The target is the Bacillaceae response regulator Stage 0 sporulation protein F: MKKILIVDDQYGIRVLLSELFKKEGYQTLQAANGMTAIELVKQECPDLVILDLKMPGMDGLEVFKNLKKLNEGVQVIFMTAYGELQLVQEFMKLGAITHFAKPFDIEEVCRTVKRVVPLDTKEMVRTK

The starting binder is a nanobody: QVQLQESGGGLVQPGGSLRLSCAASGFTIRSAIMSWVRQAPGEGREWVSDILVLTGLTFYADSVKGRFTIARDNVKNTLYLLMDSLKSDDTAVYYCARSNRISIGRMEYYDHWGQGTQVTVSS

Structure prediction before any mutation:
Amino acid sequence: MKKILIVDDQYGIRVLLSELFKKEGYQTLQAANGMTAIELVKQECPDLVILDLKMPGMDGLEVFKNLKKLNEGVQVIFMTAYGELQLVQEFMKLGAITHFAKPFDIEEVCRTVKRVVPLDTKEMVRTK
Amino acid sequence: QVQLQESGGGLVQPGGSLRLSCAASGFTIRSAIMSWVRQAPGEGREWVSDILVLTGLTFYADSVKGRFTIARDNVKNTLYLLMDSLKSDDTAVYYCARSNRISIGRMEYYDHWGQGTQVTVSS
């Protein structure tokens, strides 16, 4: 079962994303802050981290750097404020997979997560 | 083209109940967050409730929590608001709205609105 860690200080957003991804067949983990996120990555080894760039006490870039120290191969998608192109480019240079501008488009988020962490071959178009 | 059409409003006594409906066309509500918003006379719009239709996850404003229930019927492509224990300050025009965005109560991100249906709770 593929695991997705959702890191956002807003409870409602974490719950919305969690329920959406569970419906798609993922296990989900939630963290309200960077310290909890770092601990959960260490303990649970999620297949994907969806990470808010701005949280109280620690920004998303700082969290990303710490996650990479723990596991250089960790896959991260950032959640950004709309229109922050230069910040997006900086994170992509550091090895982030992609980003979402808040508020997220539901279908785009689901499509992207399925592409990054495929669930199994039965849910994909058969190749022949 | 996306269209939302509310119905079921009317005059009701305090303590009474109403069920509002919102028929959707031009899209399937299953893929959206659907919402109810109300506007009392002379006031701004007030968010009432959201539902992530795909999962059934719901959120409510504190002013209606415990009295109102948002629901959907995916087969009929219809959103509902079940209103119980109505009070005079629930008097408003009620709108349904759609968002394709992950947000709660952020009316600036609703991209389509219905025409509204009047609910009047007589004193």

The site comprises a target helix running through G12, V15, L16, E19, L20, K23 and E24, a loop at P103 to D105, and helical residues I106 and E107. The binder's CDR2 lies along the first helix, while its CDR3 makes backbone hydrogen bonds to target F104 and I106. Numbering is sequential along each chain, without an antibody scheme. All structures and outcomes here are computed, not measured. Each trial modifies the best design so far, called the parent.

Binder L57, in CDR2, rests against target V15, L16 and E19. Could you tell me whether L57V loses or gains predicted affinity? It gains, and becomes the parent. Valine keeps V15 and E19 but releases L16, and binder F59 now reaches V15. The shorter side chain may let that ring settle against the helix.

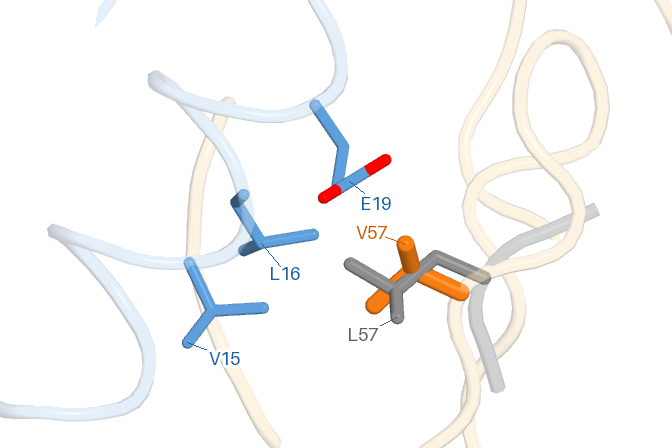
L57V with target V15, L16 and E19, showing the old side chain in gray, the new in orange and the target in blue. In every panel, a dashed line is a polar contact in that particular model; some don't hold up in repeat predictions, and the text doesn't count them.

Binder F59, in CDR2, covers target G12, V15 and L16. Is predicted binding gained or reduced with F59Y? Greatly reduced, and the edit is dropped. No reliable pose emerges. Glycine leaves room for a ring to lie close to the helix, where an added hydroxyl may be hard to bury.

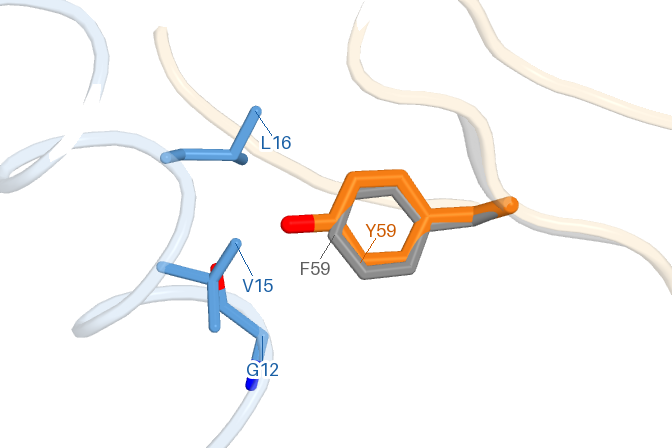
F59Y laid onto the parent's pose, with target G12, V15 and L16.

Binder S103, in CDR3, grazes target I13, L16 and P103. Is the S103H variant a weaker or stronger partner? Weaker, by prediction, so serine stays. Histidine only brushes I13 and L16, and binder I33 loses its packing against target I106. The larger side chain may shift the loops while adding little itself.

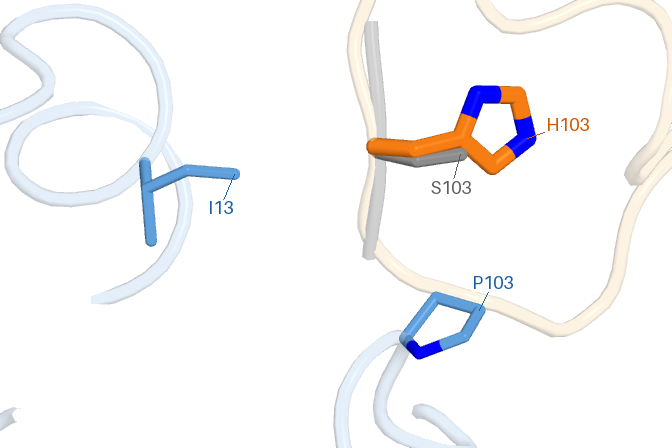
S103H with target I13 and P103.

Binder S31, in CDR1, skims target I106, binder V57 contacts V15 and E19, and binder N100, in CDR3, shares a backbone hydrogen bond with I106. Does S31N/V57L/N100R lose or gain modelled affinity? Neither appreciably, so the parent stands. N31 brushes I106 and E107, L57 recovers L16, and R100 keeps the backbone bond. Since leucine alone fares worse at 57, the other edits may compensate, but their effects are not separated.

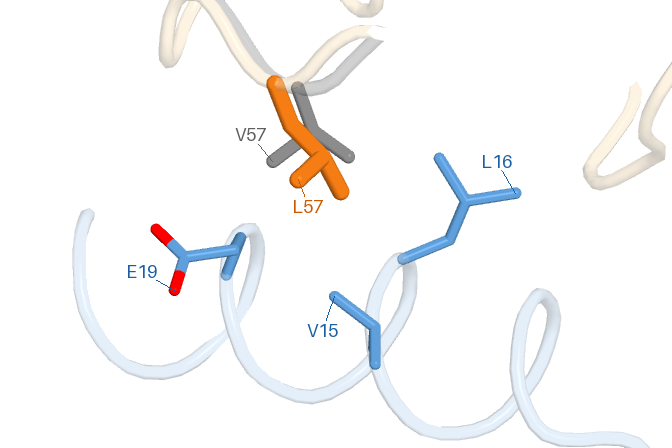
V57L with target V15, L16 and E19.

Binder L54, in CDR2, leans on target K23. Is computed binding gained or reduced with L54R? Gained, and the edit is carried forward. Arginine lies against target L20 and K23 and forms salt bridges with E24 and E107. Its long stem probably preserves nonpolar contact while delivering positive charge to both acids.

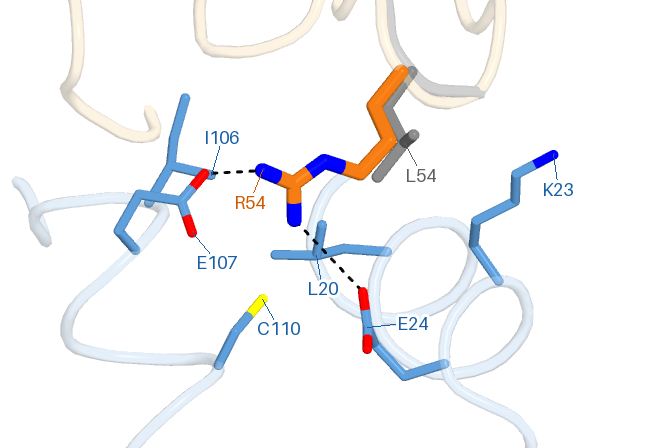
L54R with target L20, K23, E24, I106, E107 and C110.

Binder T55, in CDR2, contacts target E19 and K23, binder F59 covers G12, V15 and L16, and binder Y109, in CDR3, meets P103. Does T55V/F59Y/Y109T make a weaker or stronger partner? Much weaker, the prediction suggests, and the parent remains. The variant cannot be placed with confidence. F59Y alone could explain this, leaving the other edits unjudged.

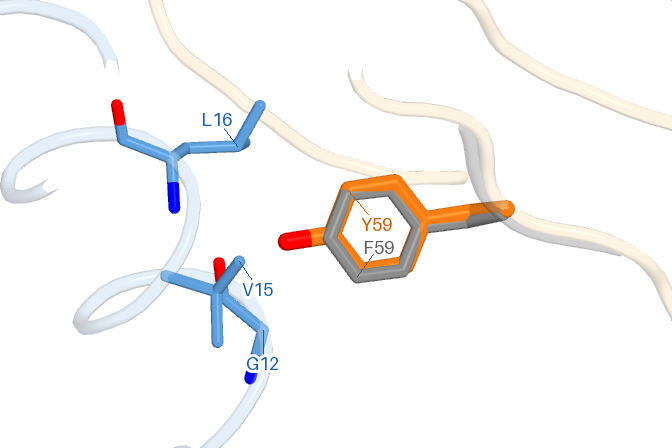
F59Y from this variant, overlaid on the parent's pose with target G12, V15 and L16.

Binder I33, in CDR1, touches target L16, binder R54 contacts L20 and K23 and bridges E24 and E107, and binder S103 grazes I13, L16 and P103. Would you say I33Q/R54K/S103P loses or gains predicted affinity? It loses heavily and is discarded. Without a dependable pose, the cause is uncertain: glutamine brings polarity to a nonpolar contact, lysine has less reach than arginine, and proline constrains CDR3.

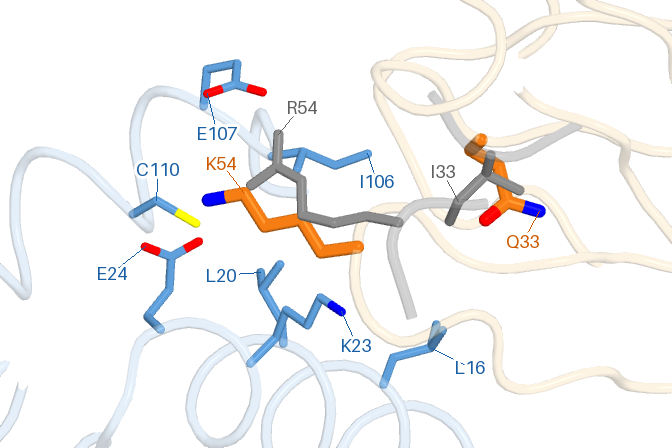
R54K and I33Q laid onto the parent's pose, with target L16, L20, K23, E24, I106 and E107.

Binder A32 in CDR1 and S99 in CDR3 scarcely reach target I106, while binder R101 rests on P103 and F104. Is modelled binding gained or reduced with A32Y/S99T/R101K? Gained, and all three edits join the parent. Y32 and T99 remain marginal contacts, K101 meets P103 and forms a salt bridge with target D105, and binder I33 packs against I106. Charge pairing or better loop support might contribute, but no single edit can take the credit.

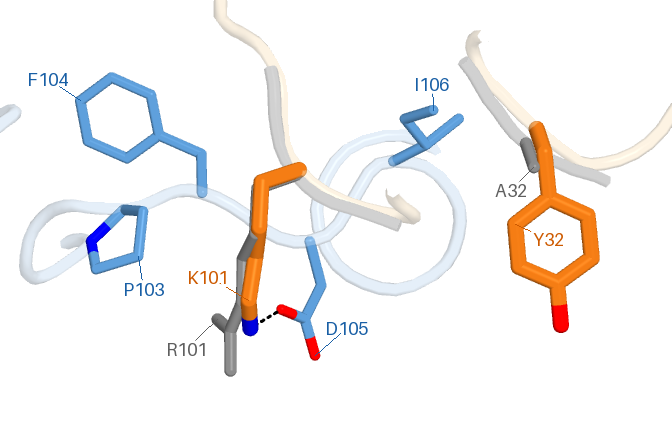
R101K and A32Y with target P103, F104, D105 and I106.

Binder T99 makes only glancing contact with target I106. Is the T99E variant a weaker or stronger partner? Far weaker, as computed, so threonine stays. No trustworthy pose results. A longer, charged side chain may fit poorly beside nonpolar I106, where small serine and threonine are both accommodated.

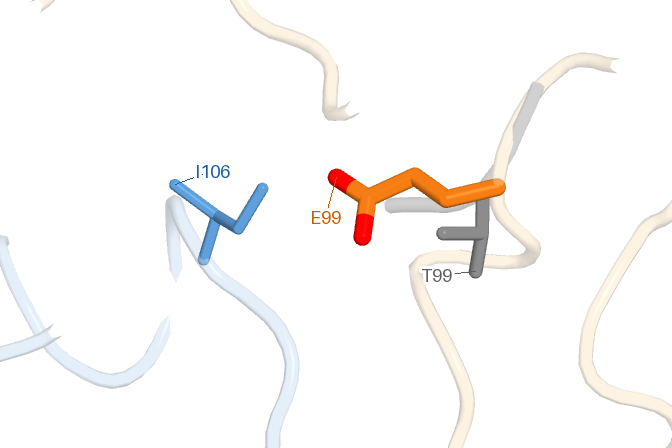
T99E laid onto the parent's pose, with target I106.

Binder T55 sits against target E19 and K23. Can you tell whether T55Y loses or gains predicted affinity? It loses a great deal and is set aside. Tyrosine keeps those contacts and adds target L20, while binder R54 loses L20 and both salt bridges. The ring probably crowds this part of the interface.

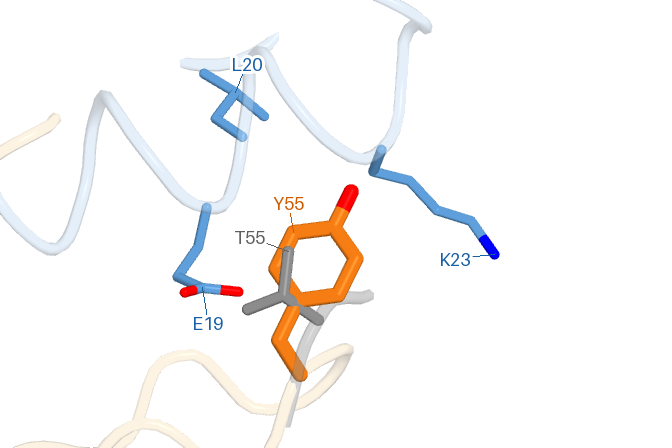
T55Y with target E19, L20 and K23.

Binder R54 touches target L20 and pairs with E24 and E107, binder F59 covers G12, V15 and L16, and binder S103 skims I13 and L16. Is expected binding gained or reduced with R54D/F59L/S103K? Sharply reduced, and the parent is kept. D54 pairs with target K23 instead of the acids, L59 trades V15 for target Y11, and K103 merely brushes P103. Reversing the charge near two glutamates is a plausible cost, though the other edits may share the blame.

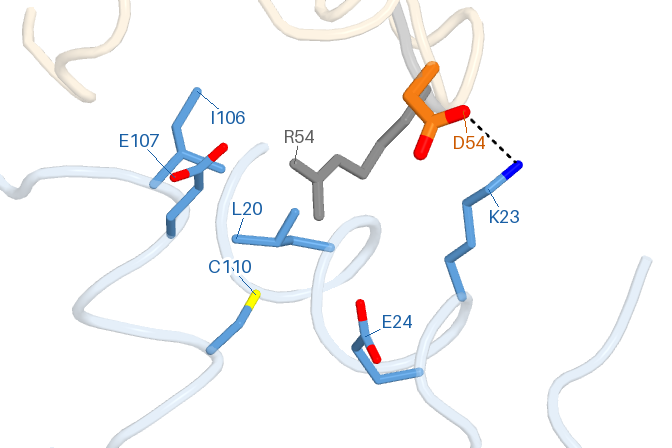
R54D with target L20, K23, E24, I106, E107 and C110.

Binder N100 bonds through its backbone to target I106. Does N100R alone make a weaker or stronger partner? Apparently neither, in the prediction, so asparagine stays. Arginine retains that bond and forms a salt bridge with target D105, but binder K101 loses its own. One bridge seems simply to replace another.

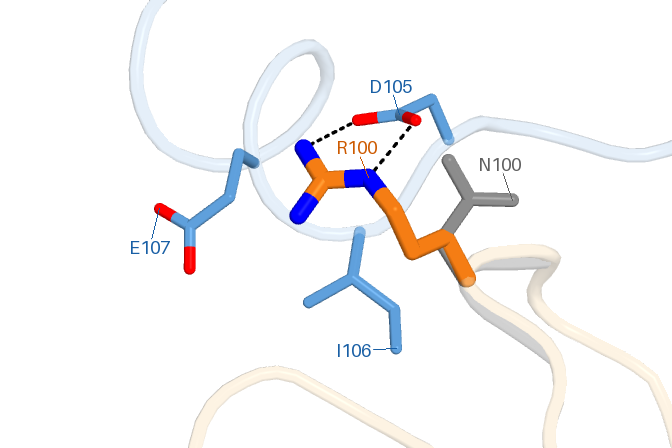
N100R with target D105, I106 and E107.

Binder K101 contacts target P103 and pairs with D105. Does K101L lose or gain computed affinity relative to the parent? It is about level, and lysine is retained. Leucine still rests on P103, while binder N100 picks up a hydrogen bond to D105. The salt bridge thus looks dispensable, perhaps because the neighbor compensates.

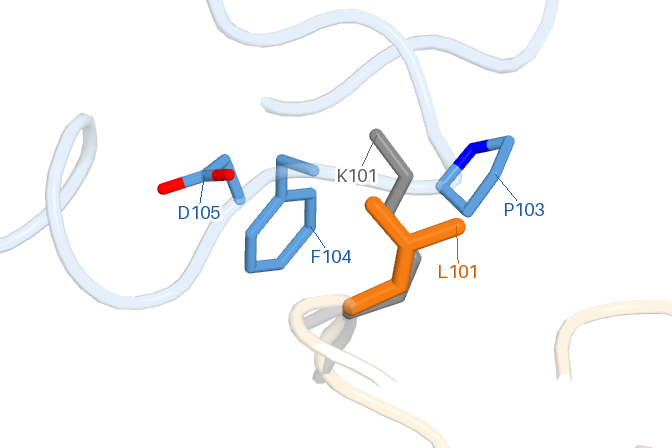
K101L with target P103, F104 and D105.

Binder R54 engages target L20, E24 and E107, binder F59 lies over G12, V15 and L16, and binder S103 grazes I13 and L16. Is predicted binding gained or reduced with R54Q/F59Y/S103G? Severely reduced, leaving the parent in place. There is no convincing pose to inspect. F59Y could suffice, although removing the charge at 54 and loosening CDR3 with glycine may also hurt.

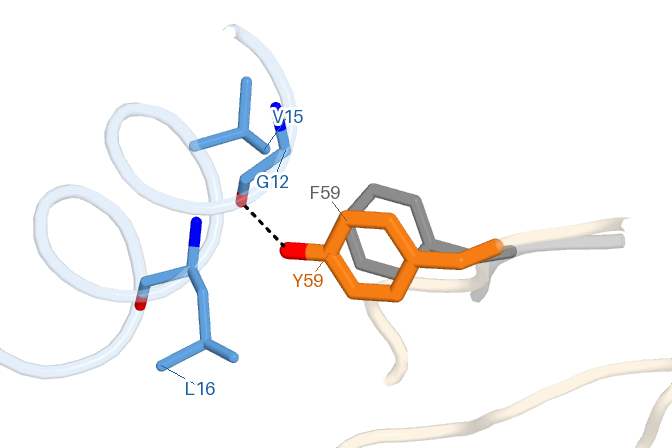
F59Y with target G12, V15 and L16.

Binder T55 still nestles against target E19 and K23. Is the T55L variant a weaker or stronger partner? Far weaker, as modelled, so threonine stays. Leucine adds target L20, as tyrosine does, yet binder R54 keeps its salt bridges. The contacts alone do not explain the loss, but both results suggest that this position tolerates bulk poorly or benefits from threonine's particular shape and hydroxyl.

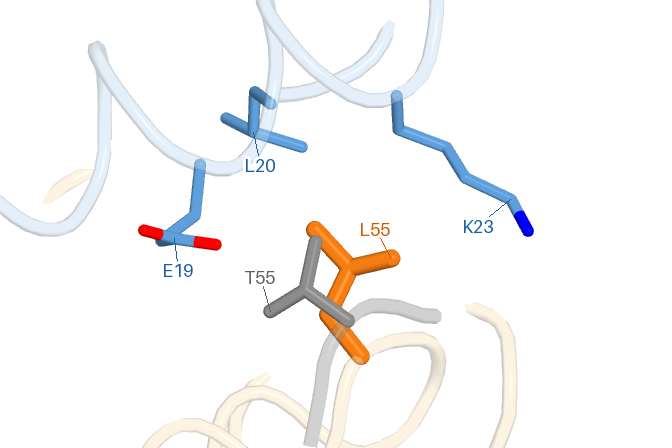
T55L with target E19, L20 and K23.

The best design overall carries A32Y/L54R/L57V/S99T/R101K and is predicted to bind far better than the start: QVQLQESGGGLVQPGGSLRLSCAASGFTIRSYIMSWVRQAPGEGREWVSDILVRTGVTFYADSVKGRFTIARDNVKNTLYLLMDSLKSDDTAVYYCARTNKISIGRMEYYDHWGQGTQVTVSS

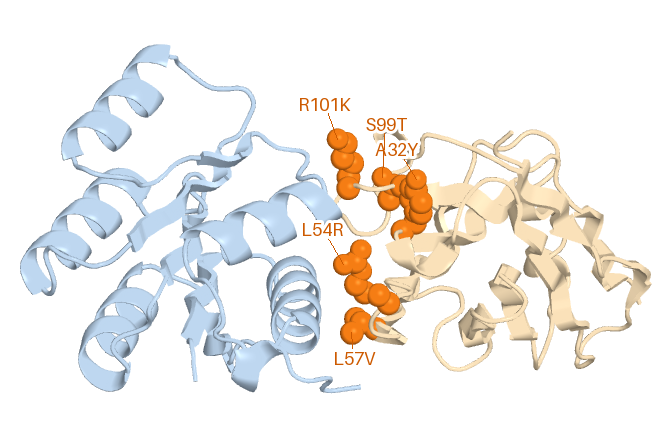
The final complex, with the target pale blue, the binder pale orange and side chains that differ from the start as orange spheres.

The predictions favor a binder that covers the nonpolar surface around target G12, L16 and I106. Binder I33, L52, F59, I102 and I104 supply that cover, while binder N100 and I102 make backbone hydrogen bonds to target I106 and F104. The roles of L52, I102 and I104 rest on structure alone, since they are never edited.

In the binder's CDR2, the favored side chains are arginine at 54 to reach target E24 and E107, compact threonine at 55, valine at 57 and phenylalanine at 59. Binder Y32, T99 and K101 are favored as a set, though 101 also accepts leucine and neighboring 100 accepts arginine. The predictions argue against tyrosine at 59, bulky residues at 55, glutamate at 99 and histidine at 103, and less certainly against giving up arginine at 54.